# Shaping a minibinder against a DUF1993 protein

The target is a DUF1993 domain-containing protein from Xylariales fungi: MVSLYSISIPVLINTLVTASDVLKKGGQHAQDKGIPISEYLDARIYEDMLPLHFQIRILAATALKAVERLTGTAPPALDADKERTTLGEWLAVIDETLEVLRGVDRAAVDGKEQTKVPCVFGPEKYEATLVDYVQGYPIPTVYFHLNMIYAILRGKGVPLGKMDYMKPLMQGFTKV

The starting design is a 64-residue minibinder: MTIEEKRIGLAYLAYKKLAPFQGDEALKYFLSKFGKASEEEVEEIYNKLTPEEVEEAKKIVAEQ

This is the structural model for those sequences.
């Protein structure tokens, strides 16, 4: 039987690891081309979509909120007023989020599969079991923003392939 | 509306339009963005709103 922890926390970890790896390749590419990193951080798929730095912010924030809902304890929030203009600052956000995720005790999560929690999305108030919450919100949301990070960087010409996306996600796999 | 009320209204409108369902961190991002924007930029953006968006912004601000 799979546990609530095993379908949530490791998945969130793997998406953050992938984002970090993909972003590091983006940083190297910008450096190799002599292009200011701000052109990457401010890049977006289309003019009415949000930029790369927003995608990173929401990826991390979604994971942190999931920890709060799963464990009942709010981790430190991102400082919304702090201006982050370097890739190193954004990689630090990912690293700090990974530290929180890796510190989650399985015992704080497992056994809560049918526990109902409030889920507030702007003006809308919902209630869901933690299993339904995990499957319906943080997991699809972190994949969406990871995909946006990948796509924005690929659109800038960063030499990303599908394996750059899949390799960290497949870390539970054993080659035979 | 005062300039500060316009900032708040614009932040909530941007949140609802561009980042619905993305929680308080997305709202905080827009509040910070419009809080730092110049008065000229805020007025320019506000003046491009539709009448419906202006009424929504006024309702949001009245609820603050």
């Amino acid at each position: 039987m799979v546990s609530l922890y095993s379908i949530s926390i490791p998945v969130l970890i793997n998406t953050l690891v992938t984002a970090s790896d993909v972003l590091k390749k983006g940083g190297q590419h910008a450096q190799d081309k002599g292009i200011p990193i701000s052109e990457y951080l401010d890049a977006r798929i289309y003019e009415d979509m949000l930029p790369l730095h927003f995608q990173i912010r929401i990826l991390a924030a979604t994971a942190l909120k999931a920890v709060e809902r799963l464990t009942g304890t709010a981790p430190p929030a991102l400082d919304a007023d702090k201006e982050r203009t370097t890739l190193g600052e954004w990689l630090a956000v990912i690293d700090e989020t990974l530290e929180v995720l890796r510190g989650v005790d399985r015992a704080a999560v497992d056994g809560k599969e049918q526990t109902k929690v409030p889920c507030v999305f702007g003006p809308e108030k919902y209630e869901a079991t933690l299993v339904d919450y995990v499957q319906g919100y943080p997991i699809p949301t972190v994949y969406f923003h990871l995909n946006m990070i990948y796509a924005i960087l690929r659109g800038k010409g960063v030499p990303l392939g599908k394996m750059d996306y899949m390799k960290p996600l497949m870390q539970g796999f054993t080659k035979v | 509306m005062t300039i500060e009320e316009k900032r708040i209204g614009l932040a909530y409108l941007a949140y609802k339009k561009l980042a619905p369902f993305q929680g308080d961190e997305a709202l905080k991002y827009f509040l910070s963005k419009f809080g730092k924007a110049s008065e000229e930029e805020v007025e320019e953006i506000y003046n491009k709103l539709t009448p419906e968006e202006v009424e929504e912004a006024k309702k949001i601000v009245a609820e603050q």

The target's site combines hydrophobic side chains, including Leu50, Phe54, Ile58, Phe121 and Tyr137, with charged residues and exposed loop backbone. The binder meets it with two helices and their connecting loop. Initially, binder Tyr15 and Leu18 in the first helix rest on target Gly122 and Leu50, and binder Phe21 in the loop lies against target Phe121. From the second helix, binder Tyr29 covers target His53, Phe54 and Arg57.

All structures and binding effects described here are computed, and none is measured. Each variant is compared with its parent, the best design up to that point, and all substitutions are in the binder.

## The connecting loop and its flanking helices

How does Leu18Gln + Gly23Glu compare with the starting design?

It is predicted to bind worse. In the parent, Leu18 of the first helix leans on target Leu50, while Gly23 in the loop only grazes target Tyr137. The variant cannot be placed reliably on the target, so its contacts are unknown, and this result cannot separate the two substitutions.

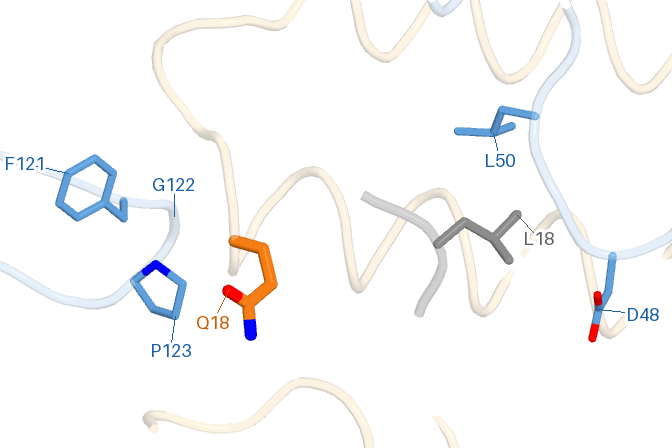
Leu18Gln overlaid on the parent's pose, with the old side chain gray, the new one orange and target Asp48, Leu50, Phe121, Gly122 and Pro123 blue. Each close-up shows one of several predicted models, with close polar atoms joined by dashes; the text follows the consensus of the predictions, so the two can differ.

What does Lys28Phe do in the second helix?

The variant comes out behind in the prediction. Lys28 makes only glancing contact with target Ala80, and no dependable pose emerges with phenylalanine. Trading a charge for an aromatic ring at the interface's edge may be unfavorable, but the contacts do not establish why.

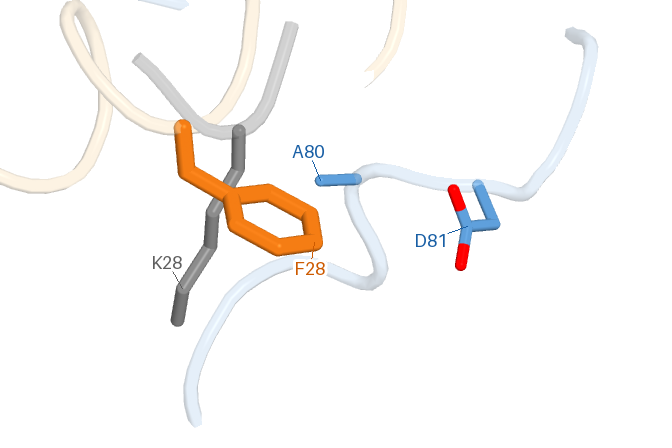
Lys28Phe beside target Ala80 and Asp81.

What happens with Gly23Glu alone?

This variant is a better predicted binder and becomes the parent. Where glycine hardly reaches target Tyr137, glutamate lies against target Lys65, Phe121 and Tyr137 and forms a salt bridge with target Arg69. Its methylene groups plausibly suit the aromatic rings while its carboxylate complements the positive charge. This also points to Leu18Gln as the harmful half of the earlier pair.

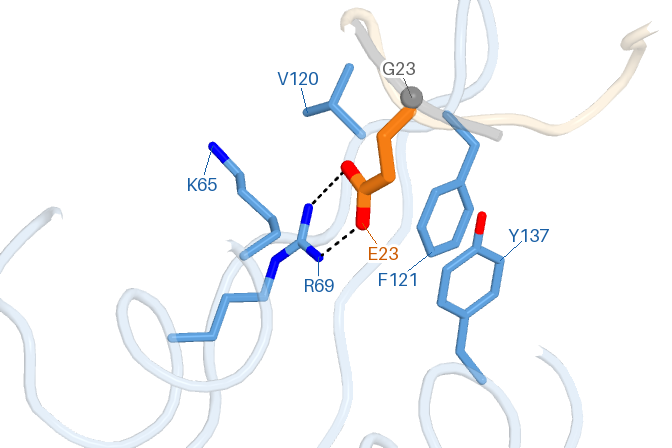
Gly23Glu among target Lys65, Arg69, Phe121 and Tyr137.

How does the first helix respond to Leu18Gly?

The design is predicted to bind far worse. In this parent, Leu18 contacts target Asp48 and Leu50, whereas the glycine variant has no trustworthy placement. Glycine removes the hydrophobic side chain and tends to loosen helices, and either effect could contribute.

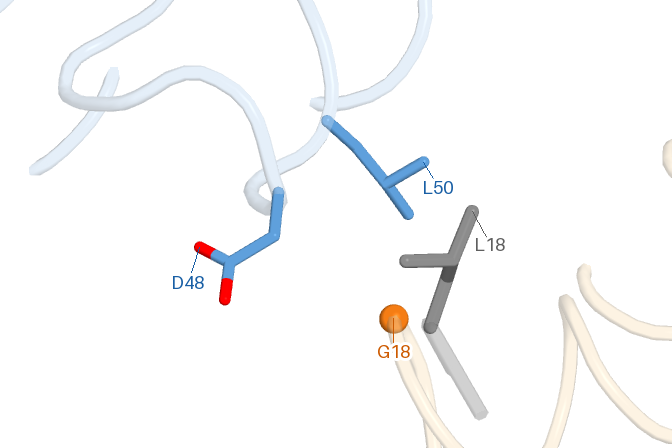
Leu18Gly next to target Asp48 and Leu50.

Where does Gln22Ala + Glu25Ala leave the design?

It comes out ahead in the prediction, and both alanines are carried forward. Gln22 in the loop gives up a hydrogen bond to target His145, leaving an alanine that brushes target Phe121, Gly122 and Tyr137. In the second helix, Glu25 rests on target Ala61, while its replacement only skims Ile58 and Ala61. The longer polar side chains may cost more to withdraw from water than their contacts repay, though neither substitution can be credited individually here.

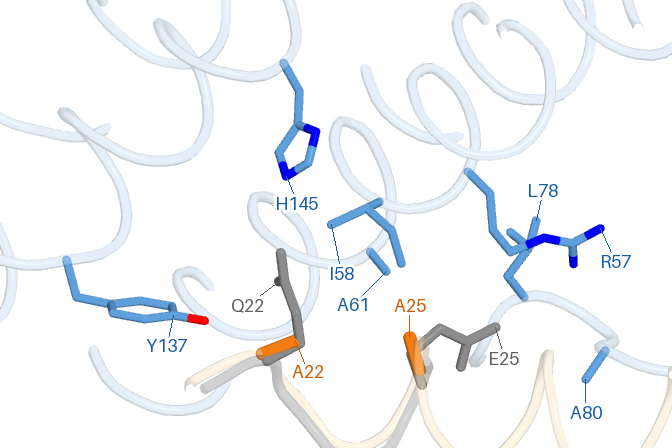
Gln22Ala + Glu25Ala with target Arg57, Ile58, Ala61, Tyr137 and His145.

What follows from Lys16Tyr in the first helix?

The result is a much poorer predicted binder. Lys16 has no lasting contact with the target, and the tyrosine variant yields no reliable pose. The contacts therefore offer no explanation for so large a drop.

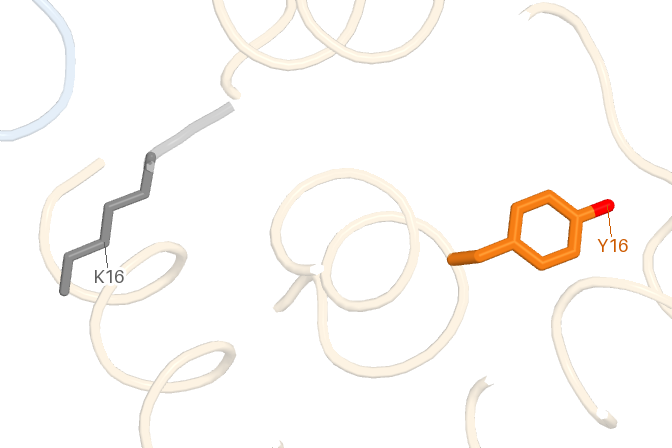
Lys16Tyr overlaid on the parent's pose, with no target residue near enough to draw.

How does Ala25Ile fare in the second helix?

It is predicted to bind worse. Alanine lightly touches target Ile58 and Ala61, whereas isoleucine presses against target Arg57, Ala61, Leu78 and Ala80. Binder Tyr15 also gains target Pro123, and binder Glu23 gains target Thr62. However, binder Glu23, Tyr29 and Phe30 lose their packing against target Phe121, His53 and Leu50, respectively. The added bulk seems to shift the binder off more useful contacts.

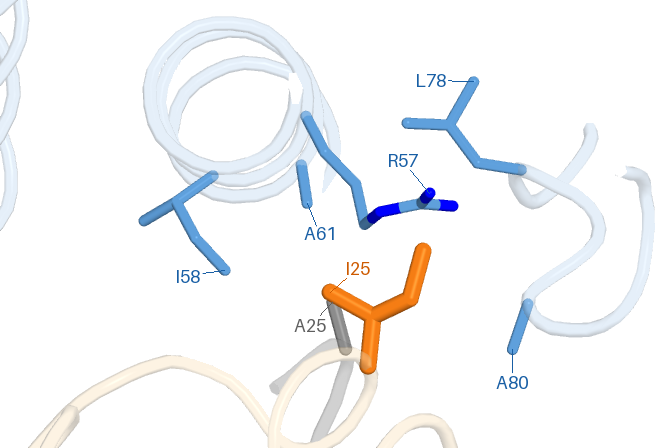
Ala25Ile facing target Arg57, Ile58, Ala61, Leu78 and Ala80.

What is the effect of Asp24Glu, one position earlier?

The variant comes out about level in the prediction, and the parent keeps aspartate. Neither side chain engages the target steadily, so lengthening it while preserving the charge probably changes little at the interface.

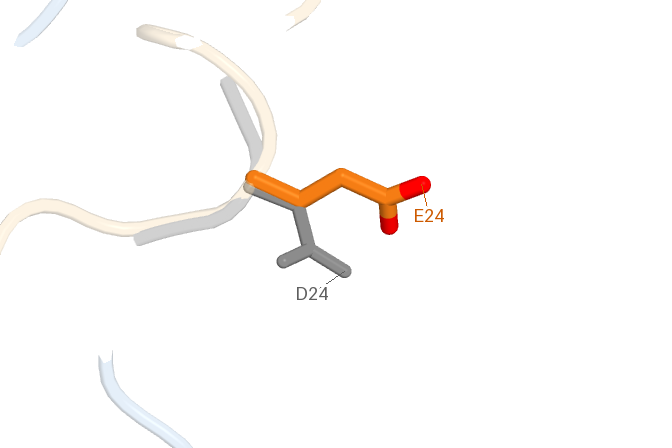
Asp24Glu, with no target residue close enough to show.

How does Leu18Thr compare with the parent?

It falls far behind in the prediction. Both leucine and threonine contact target Leu50, so the contacts alone do not explain the gap. Threonine is shorter, more polar and less suited to a helix. Together with the glutamine and glycine variants, this suggests a need for a sizeable hydrophobic side chain here.

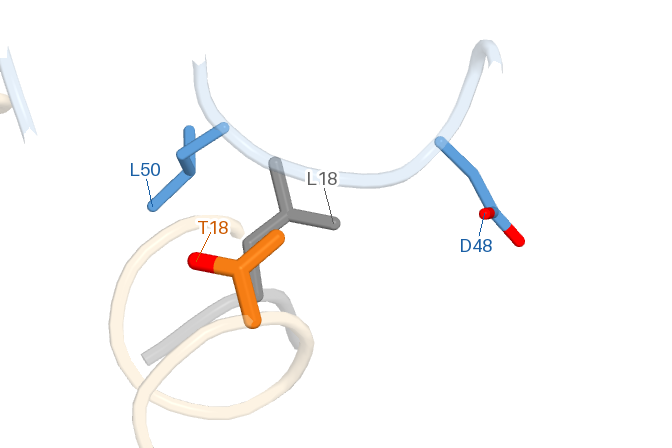
Leu18Thr alongside target Asp48 and Leu50.

## The loop and the start of the second helix

What does Glu23Met do in the loop?

It makes the design a poorer predicted binder. Methionine keeps contact with target Lys65 and picks up Ala61 and Thr62. It lacks glutamate's salt bridge to target Arg69, its packing against Phe121 and Tyr137, and its backbone hydrogen bond to Tyr137. A neutral chain of similar length apparently cannot stand in for the charged one.

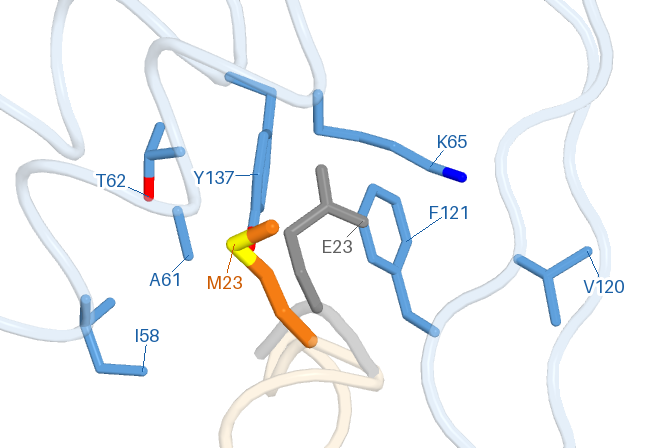
Glu23Met amid target Ala61, Thr62, Lys65, Phe121 and Tyr137.

How does the loop take Ala22Arg + Glu23Tyr?

This variant is predicted to bind much worse. In the parent, Ala22 sits lightly by target Phe121, Gly122 and Tyr137, and Glu23 pairs with target Arg69. The variant's placement is too uncertain to assign contacts. Removing the acid and crowding the loop with two large side chains are both plausible causes, but their shares are unknown.

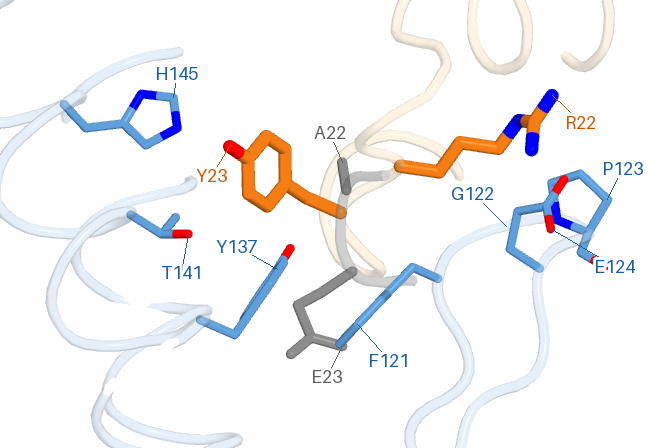
Ala22Arg + Glu23Tyr overlaid on the parent's pose, near target Phe121, Gly122, Glu124, Tyr137 and His145.

What comes of Ala26Gly in the second helix?

It is predicted to bind better and becomes the parent. Alanine rests against target Phe54, while glycine only grazes Phe54 and Ile58. Elsewhere, binder Ala19 gains contact with target Phe54, binder Pro20 forms a backbone-to-backbone hydrogen bond with target Gly122, and binder Phe21 exchanges target Tyr126 for Tyr137. Binder Glu23 loses its packing against target Lys65. Removing a methyl group may let the loop settle more closely, outweighing glycine's usual cost in a helix.

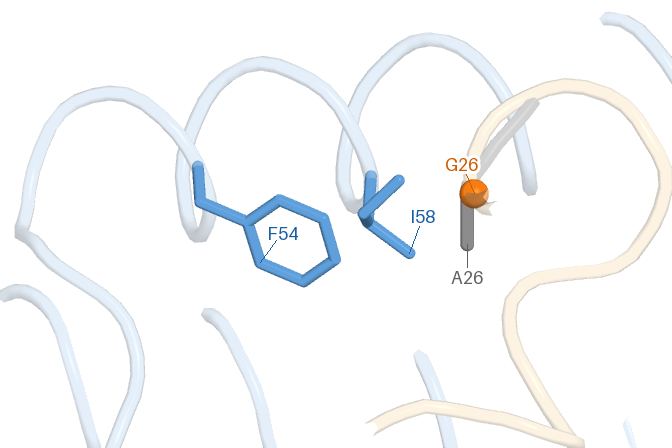
Ala26Gly opposite target Phe54 and Ile58.

## The helix faces on either side of the loop

How does Tyr15Glu affect the design?

The variant comes out behind in the prediction. Tyr15, in the first helix, lies against target Gly122 and hydrogen-bonds to its backbone, whereas glutamate finds no steady partner. The hydrogen bonds from binder Pro20 to target Gly122 and from binder Glu23 to target Tyr137 also disappear. The tyrosine thus appears to help hold the neighboring loop in place.

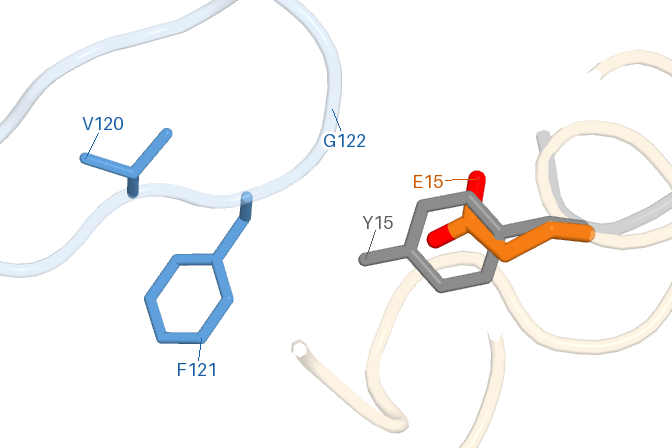
Tyr15Glu near target Val120, Phe121 and Gly122.

What does Ala25Pro do in the second helix?

It gives a far poorer predicted binder. Alanine skims target Arg57, Ile58 and Ala61, while proline sits against Ala61. Binder Tyr12, Phe21 and Glu23 gain contacts with target Pro123, Tyr126 and Lys65, respectively. Yet the same two loop hydrogen bonds are lost, along with the packing of binder Ala22 against target Ile58. Proline's rigid ring probably alters how the loop leads into the helix.

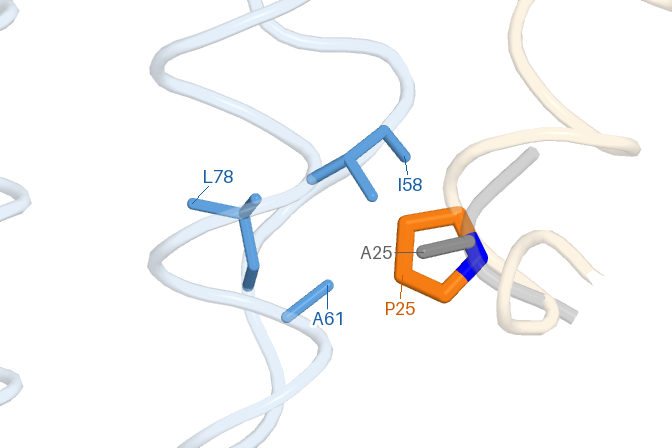
Ala25Pro beside target Ile58, Ala61 and Leu78.

And Ala25Glu, which restores the starting residue?

It is predicted to bind worse. In place of alanine's light touches, glutamate lies against target Arg57, Ile58, Ala61 and Leu78 and makes a salt bridge with Arg57. That pairing may not repay the cost of fitting a larger, charged group among mostly nonpolar neighbors. The result suggests that Glu25Ala contributes to the earlier double substitution's gain, although the parent has since changed.

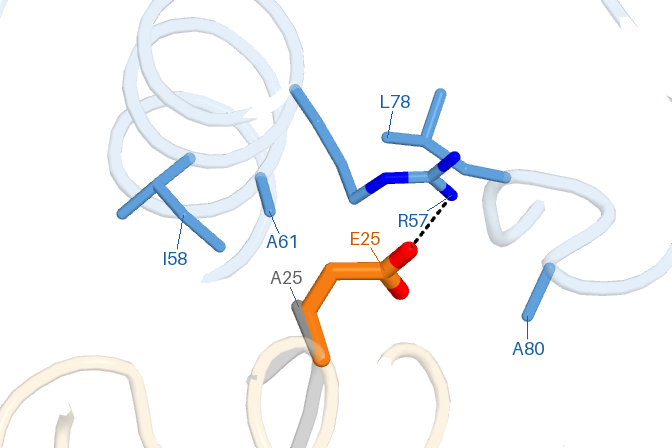
Ala25Glu with target Arg57, Ile58, Ala61, Leu78 and Ala80.

How does Lys16Tyr fare on the present parent?

Here it comes out ahead in the prediction and is kept. Lysine still has no steady target partner, but tyrosine now lies against target Gly122 and Pro123, whose exposed backbone and proline ring suit an aromatic face. Only Ala26Gly distinguishes this parent from the one in which the same substitution does so poorly. The loop's adjusted seating may be what brings this surface within reach.

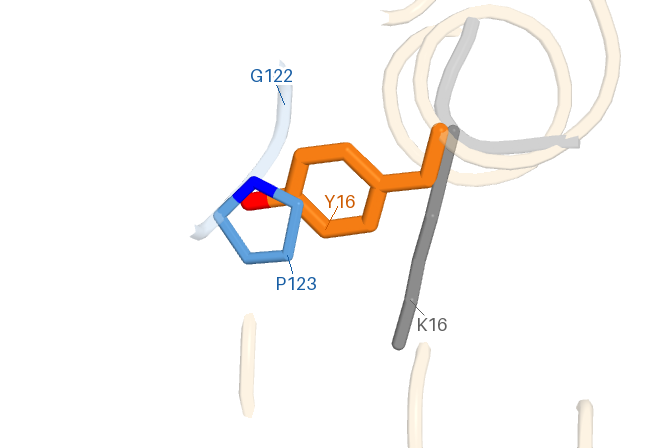
Lys16Tyr next to target Gly122 and Pro123.

What happens with Ala19Tyr at the start of the loop?

The variant is predicted to bind far worse. Alanine contacts target Phe54, and tyrosine reaches both Phe54 and Leu50. However, binder Pro20 and Glu23 lose their hydrogen bonds to target Gly122 and Tyr137. The large ring likely wedges the loop out of position.

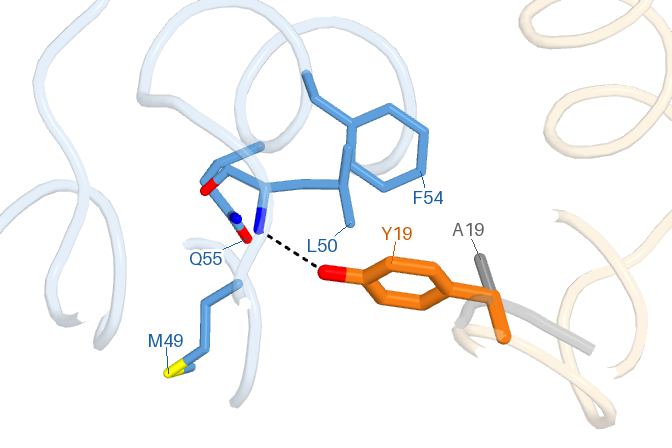
Ala19Tyr among target Met49, Leu50, Phe54 and Gln55.

## The whole interface

The best design overall carries Lys16Tyr + Gln22Ala + Gly23Glu + Glu25Ala + Ala26Gly. It is predicted to bind far better than the starting design, and its interface is modelled with confidence.

Its sequence is: MTIEEKRIGLAYLAYYKLAPFAEDAGLKYFLSKFGKASEEEVEEIYNKLTPEEVEEAKKIVAEQ

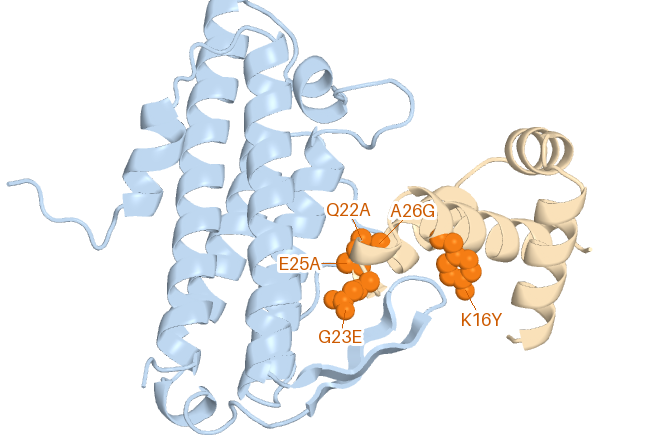
The final complex, with the target pale blue, the binder pale orange and the side chains that differ from the start as orange spheres.

The predictions favor a binder that covers the target's Phe121 to Pro123 stretch with aromatic rings, supplied by Tyr15, Phe21 and, when Gly26 is present, Tyr16. They also favor glutamate at binder position 23, pairing with target Arg69 and hydrogen-bonding to Tyr137, and a backbone hydrogen bond between binder Pro20 and target Gly122. Hydrophobic Leu18 outperforms every replacement tried, although it is not among the final design's steady contacts.

Along the second helix, binder Tyr29 and Phe30 cover target Leu50, His53, Phe54 and Arg57, while polar Ser32 and Lys36 hydrogen-bond to the target loop at Ala80 and Asp81. No variant tests these four positions, so their preferences are inferred from the model alone.

Between these anchors, the predictions favor small side chains: alanine at binder positions 19 and 25, glycine at 26 and, less certainly, alanine at 22. They disfavor bulk at 19, proline or larger residues at 25, and removal of the ring at 15 or the acid at 23. Above all, they weigh against gaining a local contact at the expense of the loop's hydrogen bonds to target Gly122 and Tyr137.